The surface this nanobody covered lay on a FeoA-like domain protein from Bacillota, of a family associated with ferrous iron transport. It took in the target's N-terminal loop and short helix, part of a later helix, and neighbouring strands, mixing hydrophobic side chains with polar and charged ones. The structures and outcomes here were all predicted, with no measured affinity behind them.

The target sequence: MRALPLNFLNVGEKGIIDTIVGGKKAAKRLIELGLNKGTQVEIVRNEGGRMIVALRGSKIAIGRGVAQKIMVNTVA

The starting nanobody: QVQLQESGGGLVQAGGSLRLSCAASGGNFRRLVAAWFRQAPGKAREFAAGIRVSDGYTDYEDSVKGRFTISRDNAKNTMYLQMNSLKPEDTAVYYCAAFYTPRGTSGGGPSSLGYWGKGTQVTVSS

Modelled complex:
Amino acid sequence: MRALPLNFLNVGEKGIIDTIVGGKKAAKRLIELGLNKGTQVEIVRNEGGRMIVALRGSKIAIGRGVAQKIMVNTVA
Amino acid sequence: QVQLQESGGGLVQAGGSLRLSCAASGGNFRRLVAAWFRQAPGKAREFAAGIRVSDGYTDYEDSVKGRFTISRDNAKNTMYLQMNSLKPEDTAVYYCAAFYTPRGTSGGGPSSLGYWGKGTQVTVSS
């Protein structure tokens, strides 16, 4: 497994969730929002210390500190 | 293909400093996200620091923030990790890694999750 923190992706770039680091509580919250392993996300907006990511027809806002804990595989 | 070679690891006393280097060859250095991961004994390999080479954006795992600084030298296709105020818990094998982000169209090859060096040992004695 070779994964990159989500916050390194630019607008329009995609990743597939690999794992969430930083403890079980943080991971549970993100999984409940749909950010579970295998989910493809796309970066829609990245400004003001927040990212808006698209997944499964929805958009969610996450802070930079949260995005840093989300490890993704990059897609071609 | 991108090839990565680390250097600069070693033994240092707590409170000391080391600088790791990672030279990249092949590929397009300026399009990479370059990173250091580390693997402590008995633990998983974990992200420590990264830099998006194109614009210099950096980020750090919380436990190293303020003590480690990642940088790059585009002329030498090299990234560096300056590690200050080292603690015994920083002891690990440090791996240089590089990733192209999703502008890639290489759907024909094996899925490459990134390029990796072979690692360099950092040991911090108390």
């Amino acid at each position: 497994m070779r994964a990159l923190p989500l916050n390194f992706l630019n607008v329009g770039e995609k990743g597939i969730i690999d794992t969430i680091v930083g403890g079980k509580k943080a991971a549970k919250r993100l999984i409940e929002l749909g950010l579970n392993k295998g989910t493809q996300v796309e970066i829609v907006r990245n400004e003001g210390g927040r990212m808006i990511v698209a997944l499964r027809g929805s958009k969610i806002a996450i802070g930079r500190g949260v995005a840093q804990k989300i490890m993704v595989n990059t897609v071609a | 293909q991108v090839q990565l070679q680390e250097s600069g690891g070693g033994l240092v006393q707590a409170g000391g400093s080391l600088r790791l280097s990672c030279a990249a060859s092949g590929g397009n250095f300026r399009r990479l996200v370059a990173a250091w991961f580390r693997q402590a004994p008995g633990k998983a390999r974990e992200f420590a620091a990264g830099i998006r080479v194109s614009d210099g954006y950096t980020d750090y795992e919380d436990s190293v923030k303020g003590r480690f600084t990642i940088s790059r030298d585009n002329a030498k296709n090299t990234m560096y990790l300056q590690m200050n105020s080292l603690k015994p818990e920083d002891t690990a094998v440090y791996y240089c890694a590089a990733f192209y982000t999703p502008r890639g169209t290489s759907g024909g090859g094996p899925s490459s999750l990134g390029y990796w060096g072979k690692g360099t040992q950092v040991t911090v004695s108390s």

Numbering ran sequentially along each chain, without an antibody scheme. At the outset, binder Val33, Phe47 and Phe99 lay against the target's N-terminal stretch, CDR2 gathered around target Phe8, and CDR3 reached target Glu13 and Thr74. Every trial edited the binder and was compared with the best design so far, which I will call the reference.

We begin in CDR2, with Arg52→Thr — predicted call: far worse. The arginine had hydrogen-bonded to the backbone of target Phe8 and to Asn10, against which it also packed. Threonine was probably too short to reach, and no reliable complex emerged.

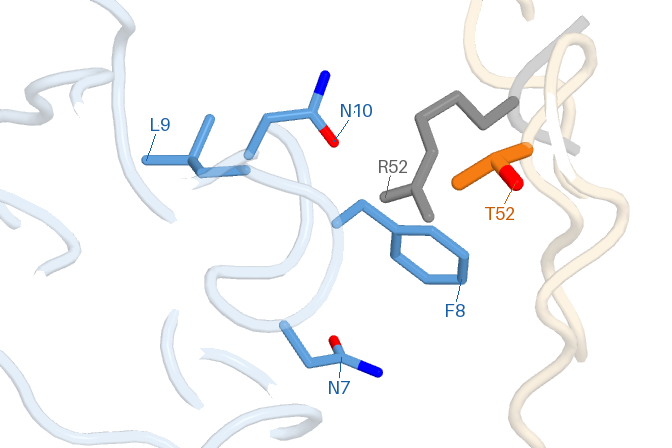
Arg52→Thr near target Phe8 and Asn10, with the old side chain gray, the new one orange and target residues blue. These views use one predicted model apiece and draw its polar contacts as dashes; the text follows the consensus of the predictions, so the two can differ.

With Arg52→Leu, the complex was predicted to form far less readily. Again the binder found no convincing placement. Leucine offered more bulk than threonine but no side-chain hydrogen bonds, suggesting that this site needed both reach and polar donors.

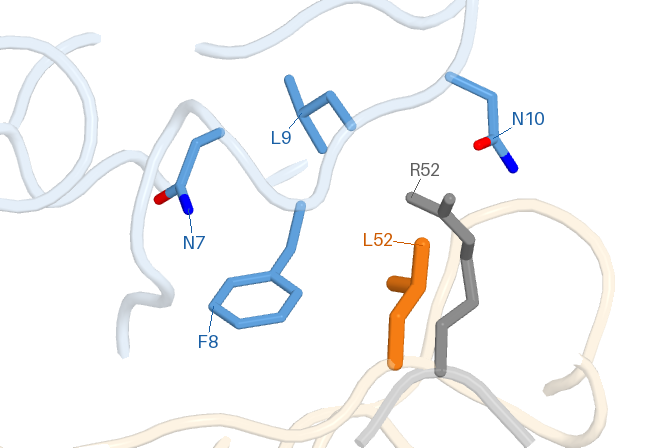
Arg52→Leu beside target Asn7, Phe8, Leu9 and Asn10.

In the Pro102→Arg variant, predicted recognition of the target was better. This CDR3 proline had only grazed target Glu13, Val75 and Ala76, and arginine made no lasting contact in this model. Elsewhere, binder Ser112 gained a backbone hydrogen bond to target Thr74 while Tyr100 lost one. Perhaps removing proline freed the loop. This became the reference.

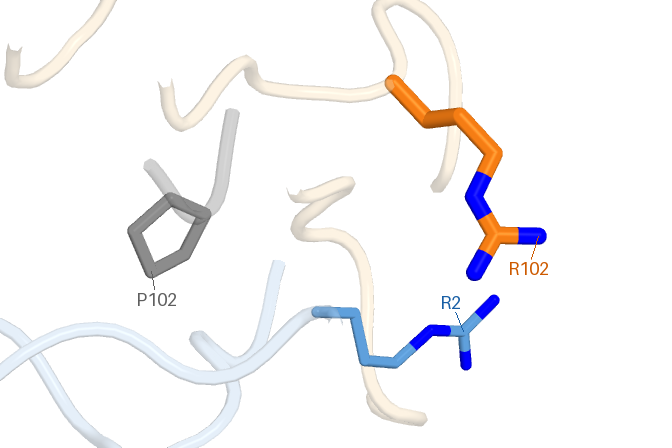
Pro102→Arg with target Arg2, the old binder laid onto the new pose.

Back in CDR2, Asp59→Ala — predicted call: better. Aspartate had hydrogen-bonded to target Asn7 and Gln68 and formed a salt bridge with Arg64; alanine kept only the packing on Phe8. The binder shifted, and its Tyr100 regained the bond to target Thr74. Burying a carboxylate may have cost more than those polar contacts repaid. The edit was carried forward.

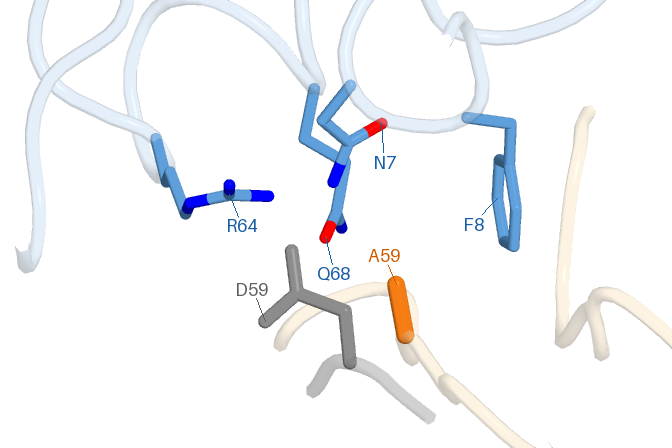
Asp59→Ala among target Asn7, Phe8, Arg64 and Gln68.

With Ser112→Tyr in CDR3, the complex was expected to form less readily. Neither side chain held a steady contact. However, binder Tyr100 lost its bond to target Thr74, and framework Arg45 approached the like charge of target Arg2, so the ring may have done its harm indirectly.

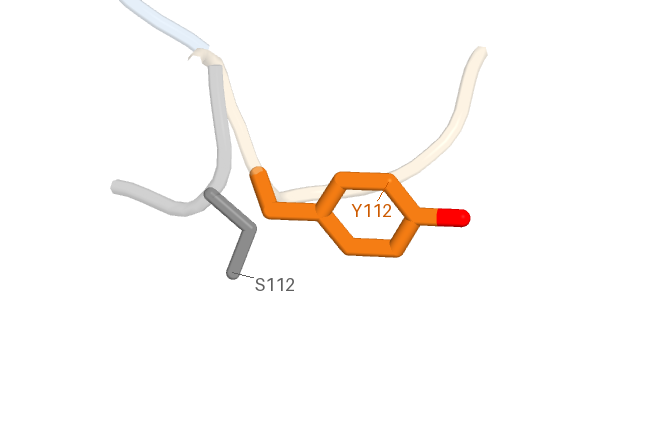
Ser112→Tyr, with no target residue close enough to draw.

In the Tyr57→Leu variant, modelled recognition was about the same. Leucine gave up this CDR2 tyrosine's hydrogen bond to target Asn7 but packed on both Asn7 and Phe8, while other contacts came and went. Hydrophobic contact seemed able to compensate, though the reference kept tyrosine.

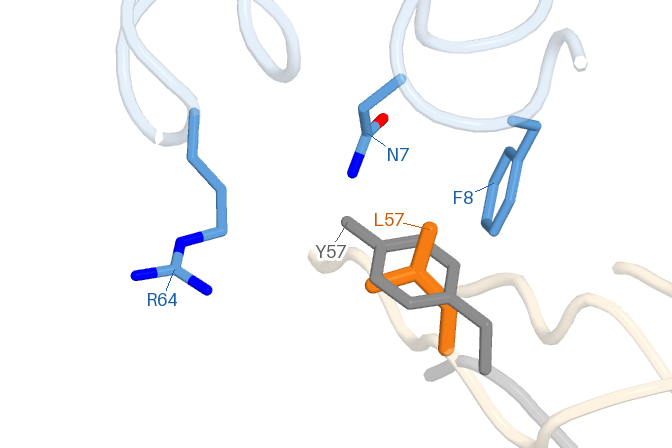
Tyr57→Leu beside target Asn7, Phe8 and Arg64.

Next, Phe99→Gly in CDR3 — predicted call: far worse. The ring had rested across target Arg2, Ala3 and Leu4, and without it no dependable pose was found. Glycine presumably left a gap and loosened the loop as well.

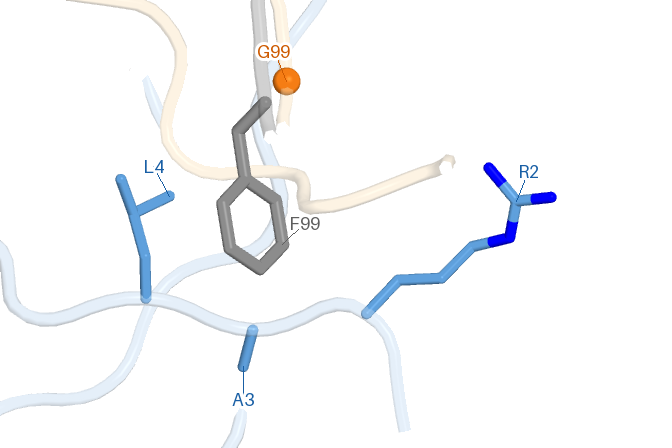
Phe99→Gly laid onto the earlier pose, with target Arg2, Ala3 and Leu4.

Given Thr101→Tyr, the complex was predicted to form much less readily. This CDR3 threonine had packed on target Leu9 and hydrogen-bonded to Glu13. Tyrosine spread over target Leu4, Leu9, Glu13 and Thr74, but that bond disappeared, the pose shifted, and binder Tyr100 released target Thr74. The ring was probably too large for the site.

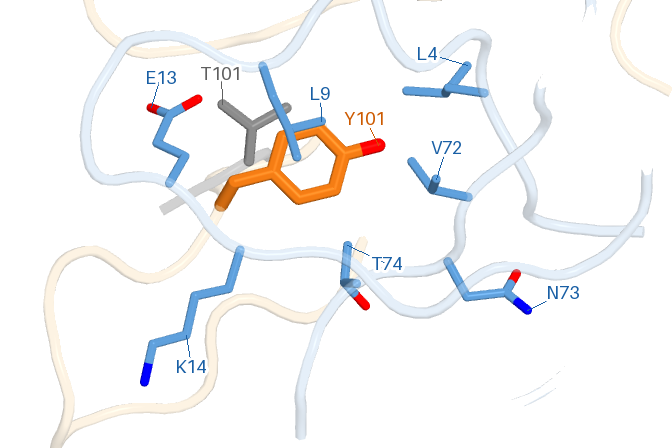
Thr101→Tyr among target Leu4, Leu9, Glu13 and Thr74.

In the variant combining Thr101→Ala and Gly114→Asn, predicted recognition was far poorer. Alanine touched target Glu13 but lost the hydrogen bond and the packing on Leu9. Further along CDR3, asparagine skimmed target Thr74 where glycine had skimmed Arg2. The missing hydroxyl was a plausible cause, but the two edits could not be separated.

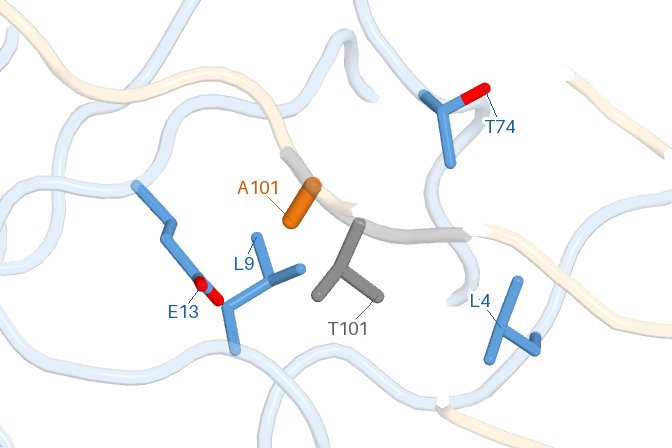
Thr101→Ala near target Leu4, Leu9, Glu13 and Thr74.

Then Tyr57→Asn — predicted call: far worse. Asparagine hydrogen-bonded to target Arg64 but abandoned Asn7 and Phe8. The binder shifted, losing backbone bonds from its Tyr60 to target Gln68 and its Tyr100 to target Thr74. Set beside leucine, this suggested that covering target Phe8 mattered more than offering a hydrogen bond.

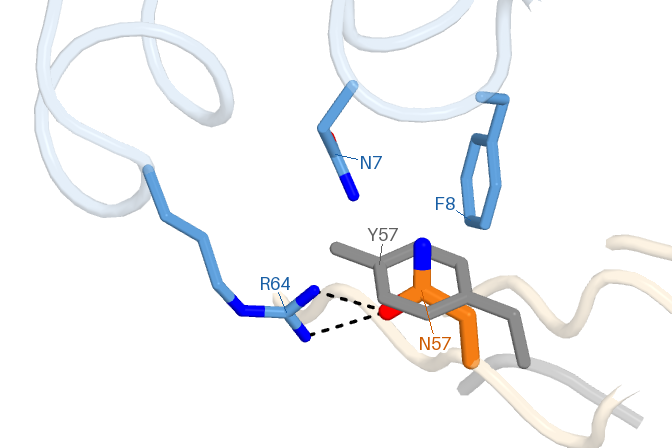
Tyr57→Asn beside target Asn7, Phe8 and Arg64.

With Arg52→Phe and Thr101→Phe together, the complex was expected to form far less readily. The binder adopted a different pose, with Phe52 on target Phe8 and Phe101 away at target Asn46 and Gly48. Both original side chains' hydrogen bonds were gone, and either loss could have contributed.

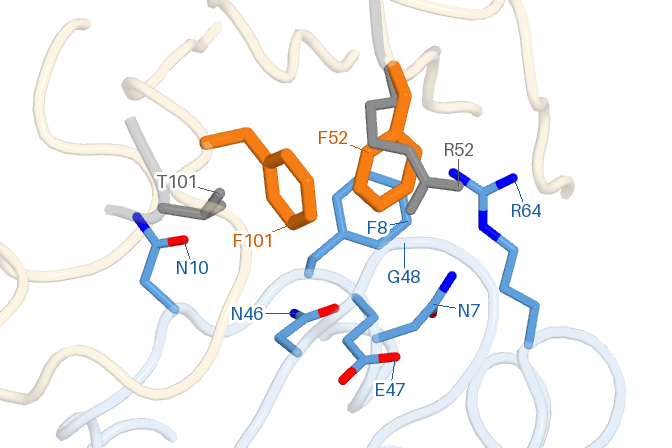
Arg52→Phe and Thr101→Phe, the old binder laid onto the new pose, with target Phe8, Asn10, Asn46 and Gly48.

In the Ile51→Phe variant, computed recognition was poorer. Both side chains at this CDR2 position merely brushed target Phe8, and neighbouring binder residues even gained some packing. The contacts did not explain the decline.

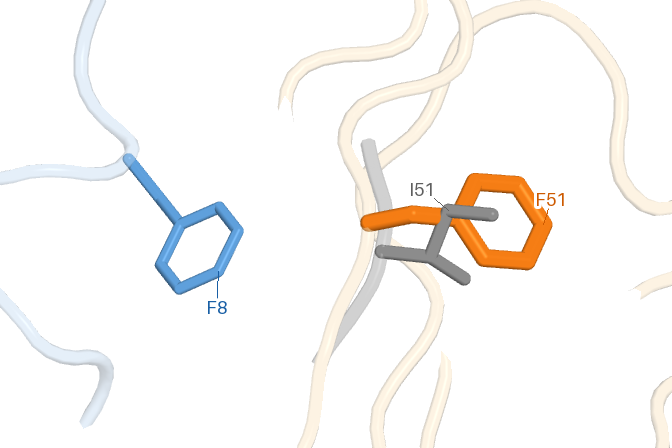
Ile51→Phe near target Phe8.

In CDR3, Pro110→Ser — predicted call: no real difference. Neither residue engaged the target steadily, which fitted the outcome, and proline stayed.

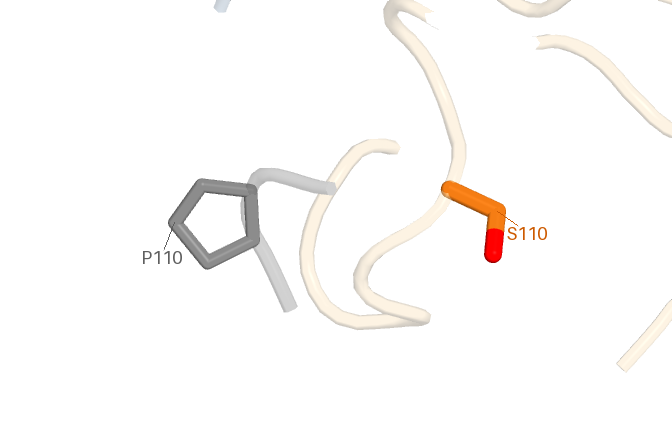
Pro110→Ser, the old binder laid onto the new pose, with no target residue close enough to draw.

With the reversion Arg102→Pro, the complex was predicted to form less readily. In the current reference, arginine packed against target Glu13 and made a salt bridge with it; proline traded these for packing on target Val75. The lost charge pair or a stiffer loop could have been responsible.

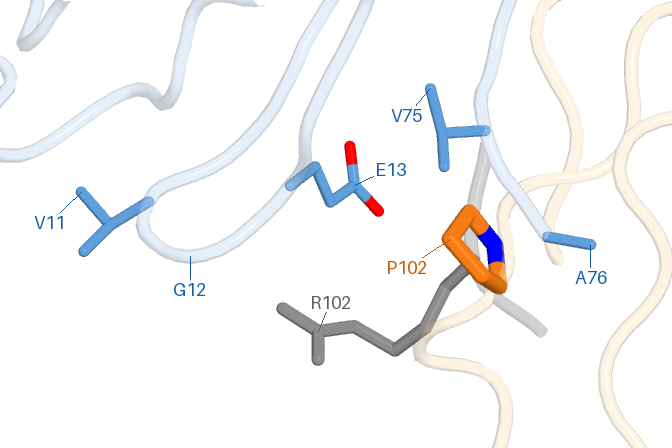
Arg102→Pro near target Glu13, Val75 and Ala76.

In the Tyr57→Pro variant, modelled recognition was much poorer. Proline lost the bond to target Asn7 and scarcely reached Phe8 or Arg64. As with asparagine, the binder's backbone bonds to target Gln68 and Thr74 went too, again pointing to a need for substantial packing here.

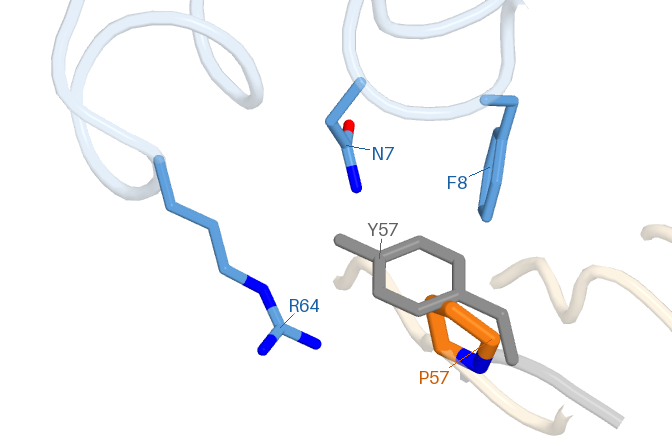
Tyr57→Pro beside target Asn7, Phe8 and Arg64.

Now a pair, Val33→Met and Arg102→Lys — predicted call: far worse. The CDR1 valine had nestled against target Leu4 and Phe8, and the arginine had paired with target Glu13. No trustworthy pose remained. Since lysine kept the charge, crowding by methionine was a reasonable suspicion, though it was never tested alone.

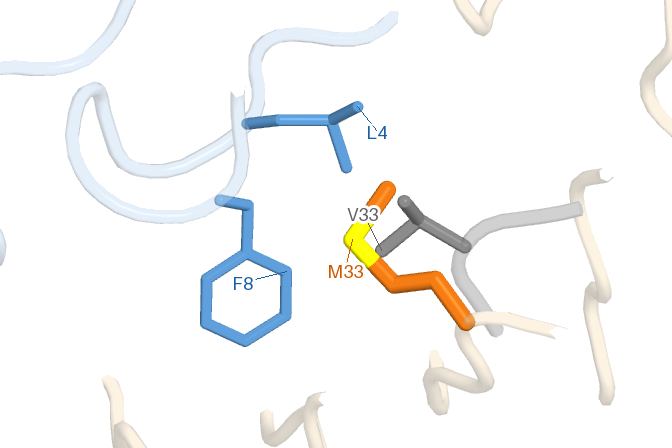
Val33→Met beside target Leu4 and Phe8.

With Leu113→His in CDR3, the complex was expected to form more readily. Leucine had only just reached target Arg2, whereas histidine hydrogen-bonded to target Asn73. Binder Ser112 also gained a backbone-to-backbone bond with target Thr74. A polar side chain apparently suited this strand, and the design became the reference.

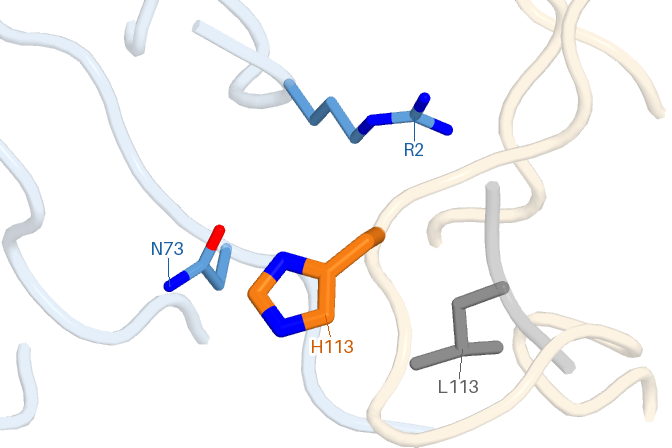
Leu113→His with target Arg2 and Asn73, the old binder laid onto the new pose.

In the variant with Tyr57→Asn and Ser106→Arg, predicted recognition was far poorer. Asparagine again left target Asn7 and Phe8 for Arg64, and the pose shifted. Position 106 in CDR3 had no stable contact before or after. The earlier trial of Tyr57→Asn alone suggested that it could account for the loss.

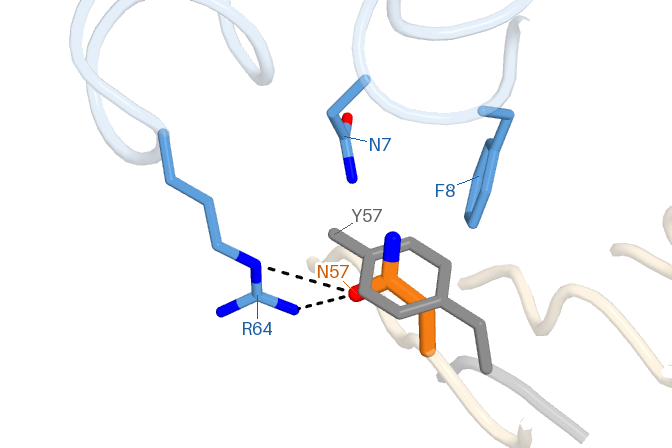
Tyr57→Asn with target Asn7, Phe8 and Arg64.

Then Arg102→Gln with Ser112→Ala — predicted call: better. Glutamine only brushed target Glu13, where arginine had packed, so a positive charge there appeared dispensable. Alanine kept the backbone pairing with target Thr74 and added a backbone bond to Asn73, while binder Pro110 settled on target Ala76. Neither edit could take sole credit, and both were kept.

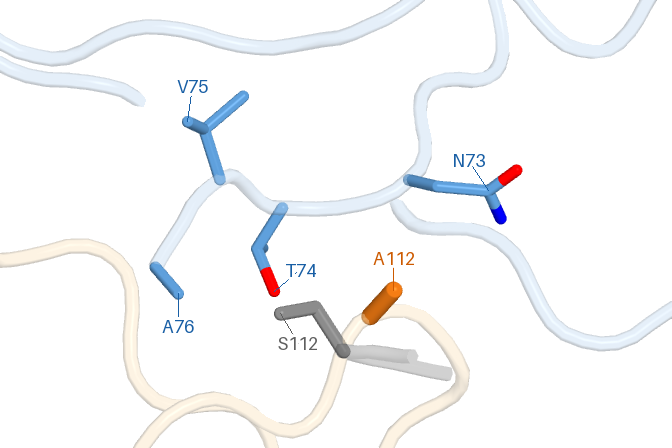
Ser112→Ala beside target Asn73, Thr74, Val75 and Ala76.

That design was the best overall, carrying Asp59→Ala, Pro102→Gln, Ser112→Ala and Leu113→His. It was predicted to be far better than the start, with a confidently modelled interface.

The final sequence: QVQLQESGGGLVQAGGSLRLSCAASGGNFRRLVAAWFRQAPGKAREFAAGIRVSDGYTAYEDSVKGRFTISRDNAKNTMYLQMNSLKPEDTAVYYCAAFYTQRGTSGGGPSAHGYWGKGTQVTVSS

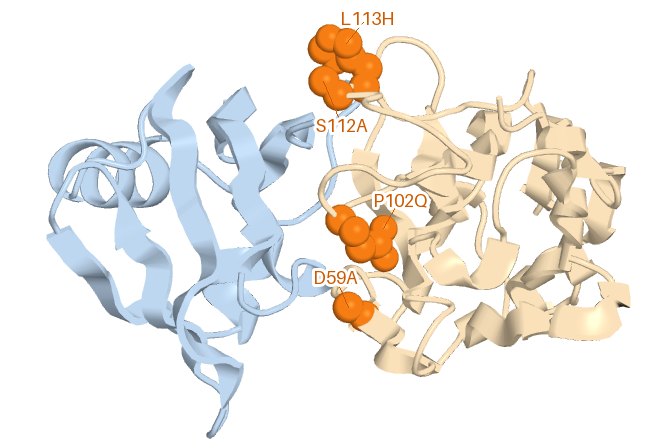
The final complex, target pale blue and binder pale orange, with side chains that differ from the start as orange spheres.

So what did this target want? The predictions favored hydrophobic cover for target Leu4 and Phe8: phenylalanine at binder position 99, tyrosine or leucine at 57, and alanine over aspartate at 59, with Val33 and Phe47 also lining that patch. They favored polar partners around it: Arg52 for target Asn10 and the Phe8 backbone, compact Thr101 for target Glu13, and His113 for target Asn73. A small residue at binder position 112 suited backbone bonding along target Asn73 and Thr74, and arginine or, alongside Ala112, glutamine served at 102.

The predictions argued against replacing Arg52, stripping the ring from 99, putting asparagine or proline at 57 or proline at 102, and adding aromatic bulk at 51, 101 or 112. Touching more of the target did not by itself make a better predicted binder.